# A helical minibinder against a DUF1579 family protein

## The starting design

The target is a DUF1579 family protein from an unclassified Chamaesiphon, possibly a single domain of it.

Target sequence: MSRKATVTKPQTLQPPLTPSAELQLLNVFVGKWPTQGLSYGSGQSKENPYDSPVRWIGAETYEWLPGGFFLVRHFNGQIGDLPMSGIETIGYDAVSQTYSSQIFDNYGRIHLGQRTIRDGVWSSSIGTEYRTTYTFRNDGNNLATHWEWLDGDDWSVLTDSEGTKVN

Starting binder, 67 residues: MTAKEILESMLEAFEEAEQEEMAEVIYNYIQLTEEEFFSGEITLEETNELMRVLAEAHEELLEALRA

Folding the sequences together gives this model.
């Protein structure tokens, strides 16, 4: 019994054998990071967006998969009494010139995201509802993260955190 | 490990660690605390107390690094 052949063959041009240079820009994230900060998303209002903060505490690890084409972030922690853990995979699409990511969490959710760099500053988005700005300090050994969420028509703070790179 | 044993172990590690080692100590005990919570060895309440101690240690480290 013969098997059906696939209809389409891959592109005949030889694919790159090494990761693109754009992927190397992600190296600033590589490492292990205890992080801590404040999260506001459950108690805030437009009039008082910083009201009712809860503590975020966690550990994040960024490491390359073998080959250097995908950076993986592992995160484990808690926002108040809520455990939050999962992974994020980050790759680069040279055609669209975007850093695309997927996030899988301990509540069974899958989120689609992007990371972008502009004028040396990294940011991210998840869907249309979440965005993040990254600030590296202390020669890249401290990472401040500012998370926002779309609350109706306005962006509100969600979490402000800071991590310290493990040597 | 029990929550008490984890706490005693982390406080000893804080005392012994150099400043350059402290981020790793904090990272490792966050990971241990989460492992023990998800395995059922410690309760959510115990986990939150241990995490509070770890967050305070990290705040102190951040202040020391700024000074």
């Amino acid at each position: 019994m013969s098997r059906k052949a696939t209809v389409t063959k891959p592109q005949t041009l030889q694919p790159p054998l090494t990761p693109s240079a754009e992927l190397q820009l992600l190296n600033v994230f590589v490492g292990k990071w205890p992080t801590q900060g404040l999260s506001y998303g459950s108690g805030q209002s437009k009039e008082n967006p910083y009201d009712s903060p809860v503590r975020w505490i966690g550990a994040e690890t960024y490491e390359w998969l073998p080959g250097g084409f995908f950076l993986v972030r592992h995160f484990n922690g808690q926002i108040g009494d809520l455990p939050m853990s999962g992974i994020e995979t980050i790759g680069y699409d040279a055609v669209s010139q975007t850093y695309s990511s997927q996030i899988f969490d301990n509540y069974g959710r899958i989120h689609l995201g992007q990371r972008t760099i502009r004028d040396g500053v990294w940011s991210s988005s998840i869907g249309t509802e979440y965005r993040t700005t990254y600030t590296f300090r202390n020669d890249g050994n401290n990472l401040a993260t500012h998370w926002e969420w779309l609350d109706g028509d306005d962006w509100s703070v969600l979490t402000d955190s800071e991590g310290t790179k493990v040597n | 490990m029990t929550a008490k044993e984890i706490l005693e172990s982390m406080l000893e590690a804080f005392e012994e660690a150099e400043q350059e080692e402290m981020a790793e100590v904090i990272y490792n005990y966050i990971q241990l605390t989460e492992e023990e919570f998800f395995s059922g060895e410690i309760t959510l309440e115990e986990t939150n107390e241990l995490m509070r101690v770890l967050a305070e240690a990290h705040e102190e480290l951040l202040e020391a690094l700024r000074a």

The binder lays its second and third helices across the target's strands. Helix 2 runs from target V166, over P34 and A59, to P83. Helix 3 runs back from target D81 and Q78, over I57, to T164 and E162. All structures and effects described here are predictions from a structural model, plausible but untested by experiment.

## The surface around target V166, P34 and I57

Round 1. The predicted consequence of E24A is greatly weakened binding. Binder E24, in helix 2, packs against target V166, whereas the alanine variant cannot be placed reliably. The nonpolar stem of glutamate may cover the valine in a way that a methyl group cannot. The starting design remains the running best.

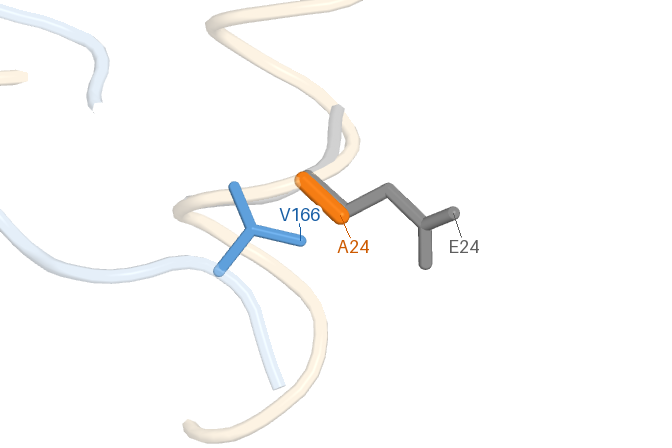
E24A beside target V166, laid onto the earlier pose, with the old side chain gray, the new one orange and target residues blue. Dashes in these pictures mark polar contacts in a single prediction; only those that persist from model to model count as bonds in the text.

Round 2. For R52H, the computed binding verdict is much worse. At this helix 3 position, arginine and histidine both only graze target R55. Elsewhere, binder E34 leaves target G77, binder N48 loses its hydrogen bond to target Q78, and binder H58 stops packing on target T164. The local contacts do not explain these losses, and R52 stays.

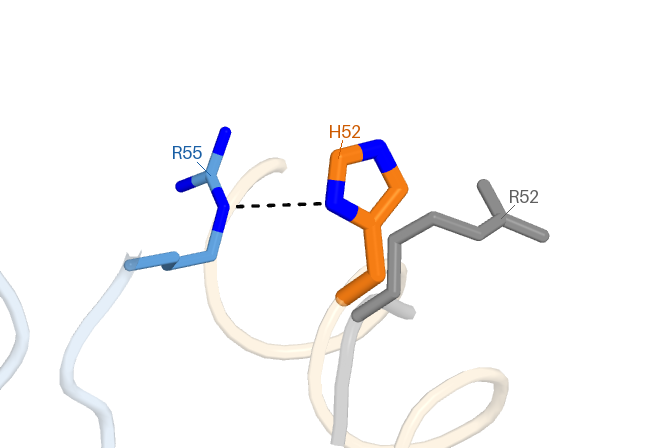
R52H beside target R55.

Round 3. Y27F+H58F is predicted to reduce affinity severely. Binder Y27, in helix 2, lies against target K32, P34, A59 and V166 and hydrogen-bonds to T61. Binder H58, in helix 3, contacts target P34, T35, Q36, G163 and T164, with a hydrogen bond to the last. The variant has no dependable pose. Phenylalanine can make neither bond, but this round cannot show which loss matters. The pair is dropped.

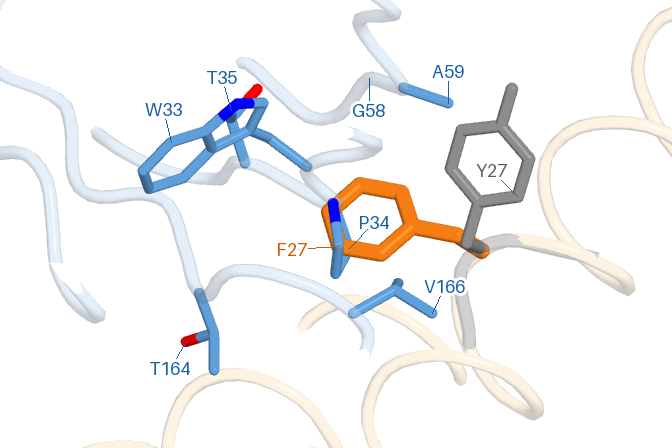
Y27F laid onto the earlier pose, with target W33, P34, A59, T164 and V166.

Round 4. Against the running best, the modelled binding of M51E is far worse. Binder M51, in helix 3, rests on target I57, and with glutamate the model finds no convincing complex. Holding a charge against this hydrocarbon side chain probably costs too much in lost hydration. M51 stays.

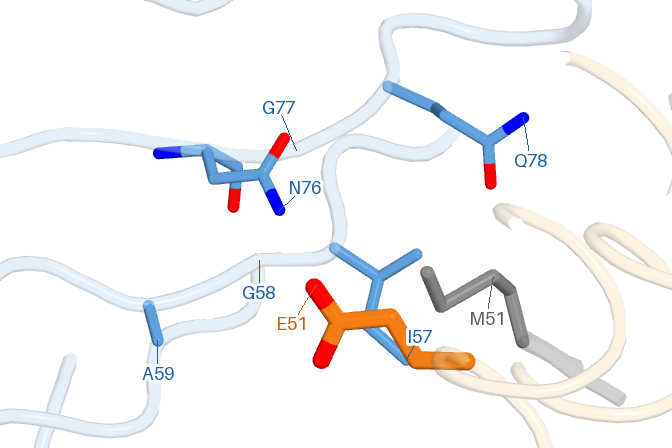
M51E near target I57, N76 and Q78.

## The margins of the interface

Round 5. Modelling suggests that with Y27F+F38Y the binder gains affinity. Binder F27 gives up the hydrogen bond to target T61, keeps the other contacts and adds W33. Further along helix 2, F38 only brushes target P83, S85 and N106, whereas Y38 hydrogen-bonds to N106. Either change could supply the gain. Since F27 is tolerated here, H58F becomes the likelier cause of the round 3 result. The pair enters the running best.

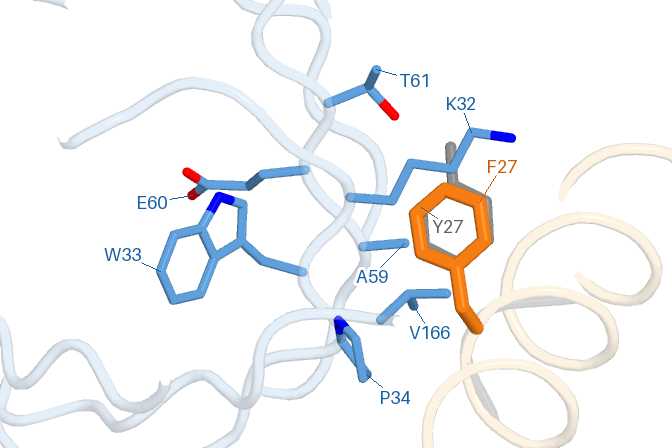
Y27F among target K32, W33, P34, A59, T61 and V166.

Round 6. A23Y gives a much worse predicted binder. Binder A23, in helix 2, sits against target T164 and V166, and the tyrosine variant does not dock with any certainty. A site that an alanine already reaches probably has no room for a ring. A23 stays.

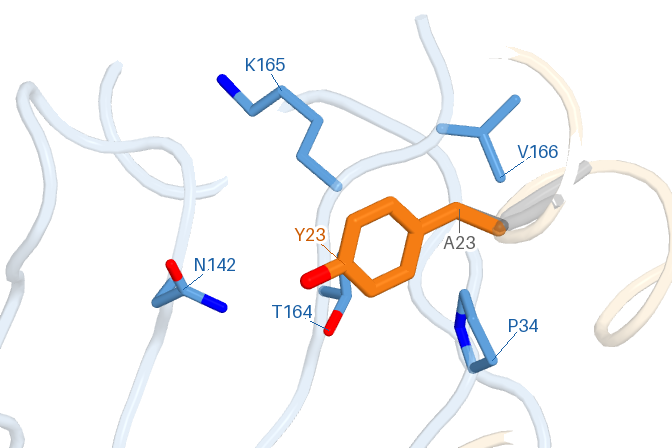
A23Y laid onto the earlier pose, near target P34, T164 and V166.

Round 7. The expected consequence of L44Q is strengthened binding. Binder L44, in helix 3, packs against target D81. Glutamine keeps that contact and adds a hydrogen bond to target Q78, so an amide appears to suit these polar neighbours better than leucine does. Binder A23, E34 and E59 also gain packing on target P34, Q78 and Q36, respectively. Q44 is carried forward.

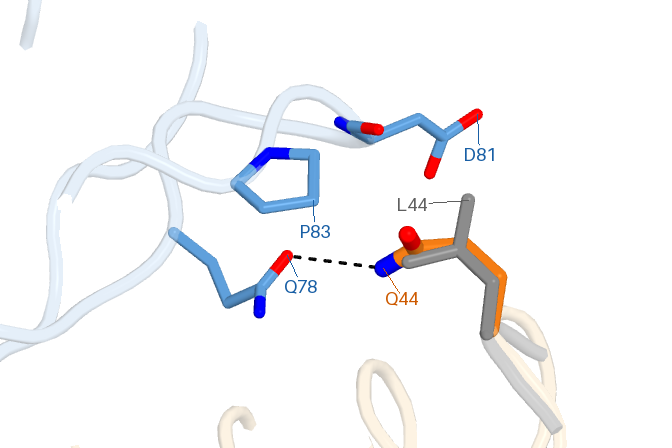
L44Q beside target Q78, D81 and P83.

## The central strands

Round 8. The predicted binding verdict on H58L is far worse. In the running best, binder H58 packs on target P34, Q36, G163 and T164 and hydrogen-bonds to Q36 and T164. With leucine the binder shifts: L58 meets target V72, and binder A23 and I26 both leave target P34. Histidine's combination of a flat ring and polar nitrogens seems to fix the binder's position, and it is retained.

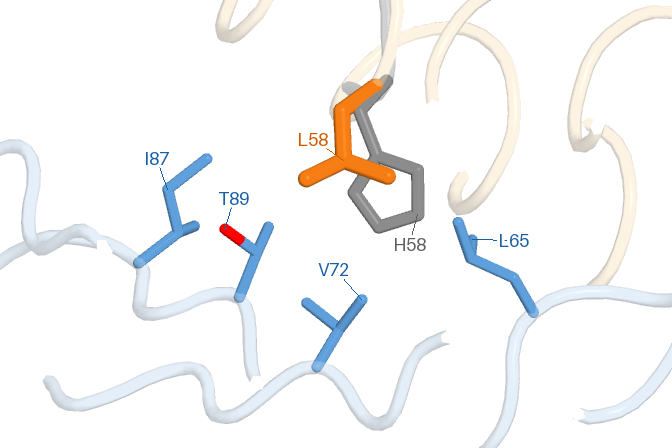
H58L with the old binder laid onto the new pose, near target L65, V72, I87 and T89.

Round 9. I30T+M51V is computed to lower affinity sharply. Binder I30, in helix 2, covers target P34, I57, G58 and A59, but threonine reaches only the last two. Valine at binder position 51 keeps target I57 and loses Q78. A salt bridge forms between binder E59 and target R55, while other contacts go, including the hydrogen bond from binder Q31 to target N76. The two shorter side chains probably leave the centre underfilled, and neither is kept.

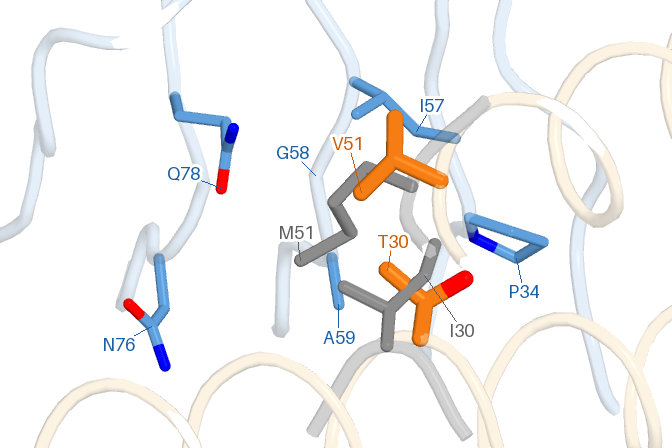
I30T and M51V over target P34, I57, G58, A59 and Q78.

Round 10. Compared with the running best, I26Y+A55L is predicted to bind far less well. Binder I26, in helix 2, packs on target P34, while binder A55, in helix 3, lies just within reach of target Q36, R55 and I57. No reliable pose emerges. Both changes add bulk, and either could keep the helices from seating. The running best stands.

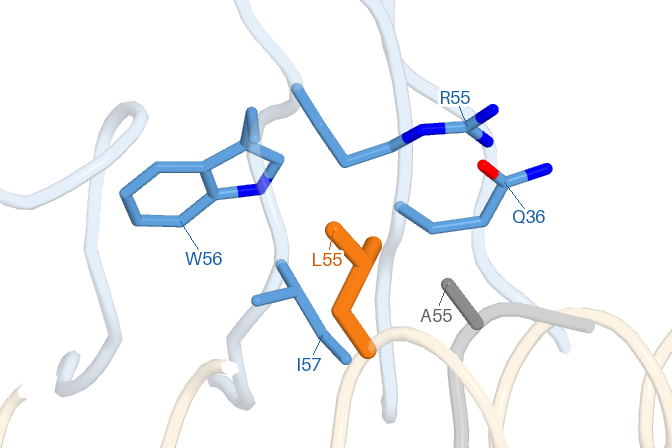
A55L near target Q36, R55 and I57.

Round 11. The model indicates that with E34A+E59K the binder loses much of its affinity. Binder E34, in helix 2, packs on target N76, G77 and Q78 and hydrogen-bonds to Q78. Binder E59, in helix 3, packs against and hydrogen-bonds to target Q36. The variant's placement is uncertain. Alanine removes reach and lysine brings a positive charge near target R55, so either may be responsible. Both are discarded.

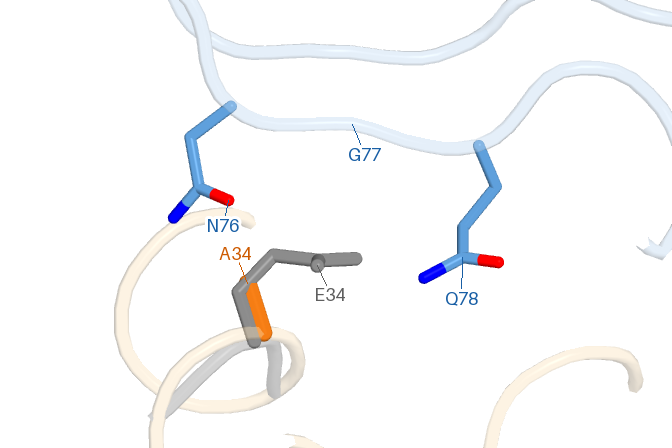
E34A laid onto the earlier pose, beside target N76, G77 and Q78.

## The patches at target Q78, P34 and T164

Round 12. E34M+M51W gives a better predicted binder. Binder M34 keeps the packing on target N76, G77 and Q78 but not the hydrogen bond. Binder W51 covers target I57 and Q78, as methionine does, and adds its own hydrogen bond to Q78. Binder Y38 gains packing on target P83 and S85, while binder T47 and E59 lose packing on target Q78 and Q36, respectively. The pair may offer more nonpolar surface while keeping Q78 bonded, though the two contributions cannot be separated. Both join the running best.

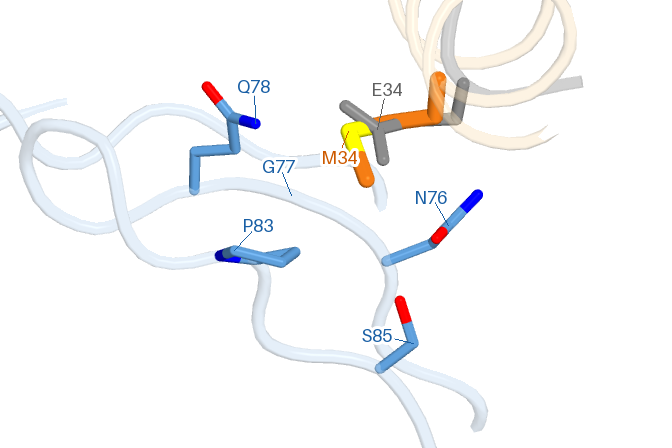
E34M beside target N76, G77, Q78, P83 and S85.

Round 13. The modelled consequence of I26W+I30Q is much weaker binding. Both binder isoleucines touch target P34, and I30 also spans target I57, G58 and A59. Without them the model cannot settle on a complex. Tryptophan may be too large, or glutamine too polar, for this largely nonpolar patch. The isoleucines stay.

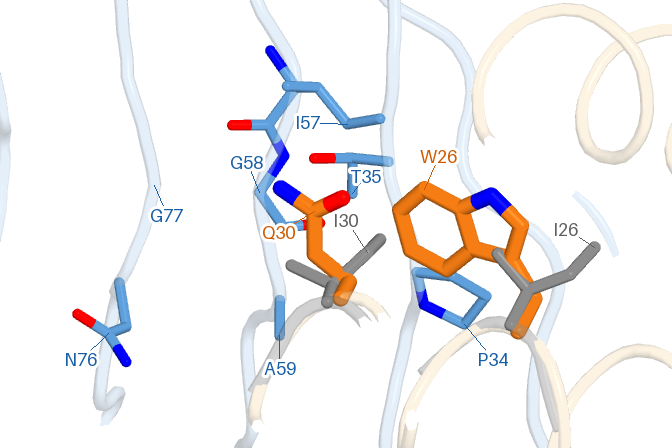
I30Q and I26W laid onto the earlier pose, over target P34, I57, G58 and A59.

Round 14. For I26F+W51M, the computed binding verdict is worse. Binder F26 still packs on target P34, and M51 on target I57 and Q78, but tryptophan's hydrogen bond to Q78 is gone. Binder N48 picks up a bond to that residue, while binder H58 and L61 stop packing on target T164. The cost could come from the smaller residue at 51 or the larger one at 26. Neither is adopted.

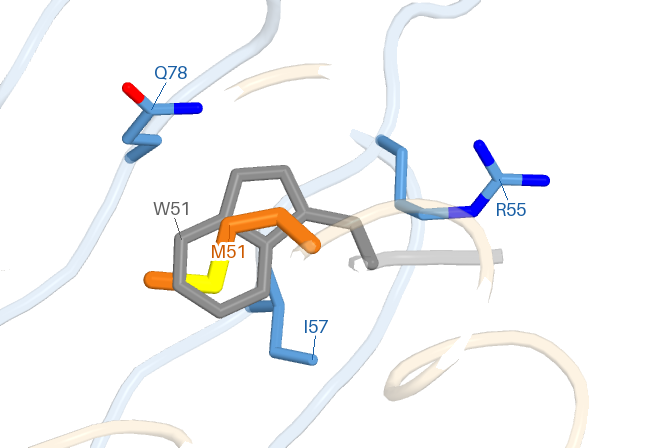
W51M near target R55, I57 and Q78.

Round 15. E24W+F27Y is expected to reduce affinity greatly. Binder W24 packs on target V166, as glutamate does. Binder Y27 regains the hydrogen bond to target T61 but loses W33. Binder E20 loses its backbone hydrogen bond to target N167, and binder A23 and H58 lose packing on target P34 and T164, respectively. Since Y27 allows docking in the starting design, the bulky W24 is a plausible but unproven cause. The running best is unchanged.

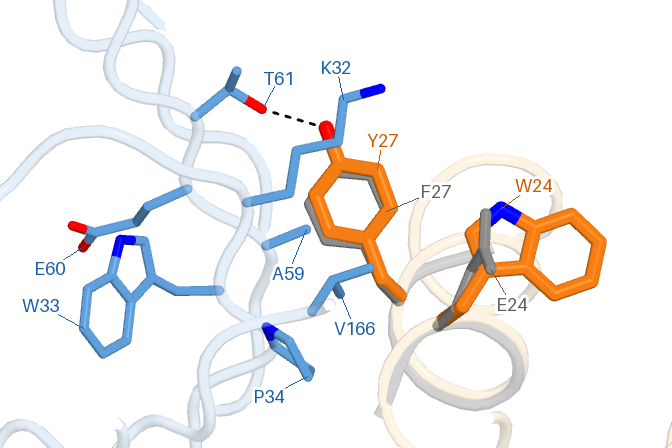
F27Y and E24W near target K32, W33, P34, T61 and V166.

Round 16. Set against the running best, A55P+L61F has worse modelled binding. Binder P55 packs on target R55 and I57, which alanine only skims. Further along helix 3, F61 touches target T164 as leucine does, but binder H58 loses its packing there. Proline may distort the helix, or phenylalanine may crowd the histidine. The pair is not kept.

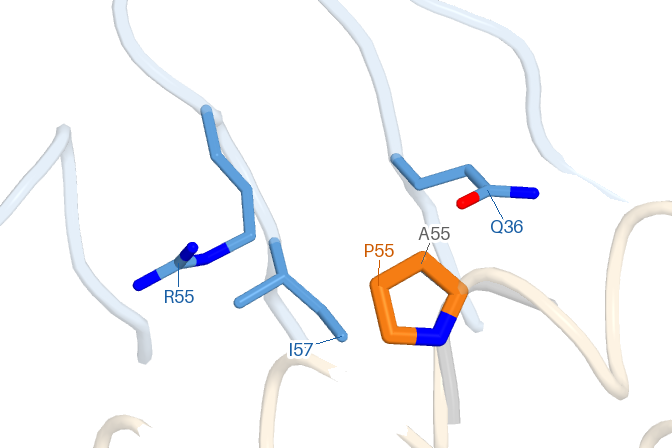
A55P beside target Q36, R55 and I57.

## The complete interface

The best design overall is that of round 12, carrying Y27F+E34M+F38Y+L44Q+M51W. It is predicted to bind far better than the starting design, with a confidently modelled interface.

Final binder: MTAKEILESMLEAFEEAEQEEMAEVIFNYIQLTMEEFYSGEITQEETNELWRVLAEAHEELLEALRA

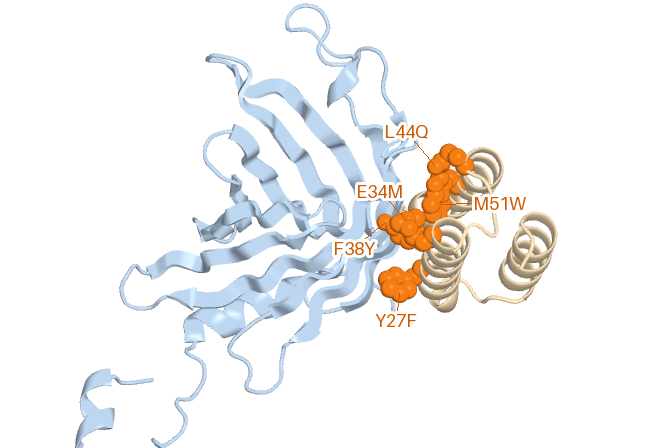
The final complex, with the target pale blue, the binder pale orange and side chains that differ from the start as orange spheres.

## What the target wants from a binder

The predictions favor nonpolar cover for target P34, I57 and A59, supplied by binder I26, F27, I30 and W51. Beside it they favor histidine at binder position 58, hydrogen-bonded to target T164. Near target V166, they favor a small residue at binder position 23 and glutamate at 24.

Along the polar margin, the favored side chains both pack and hydrogen-bond: binder Q44 and W51 with target Q78, and binder Y38 with target S85 and N106. Binder M34 lies across target N76 to Q78. Of the adopted changes, only L44Q is tested alone. Binder E20, Q31, N48 and R66 add polar links to target N167, N76, D81 and E162, respectively, but are never varied.

The predictions argue against a large ring at binder position 23, alanine at 24, a negative charge at 51, histidine at 52 and leucine at 58. On the weaker evidence of paired changes, they also disfavor aromatics at 26, polar residues at 30, and leucine or proline at 55. Several disfavored variants keep their local contacts yet loosen binder H58 from target T164, which makes that packing worth checking after any change.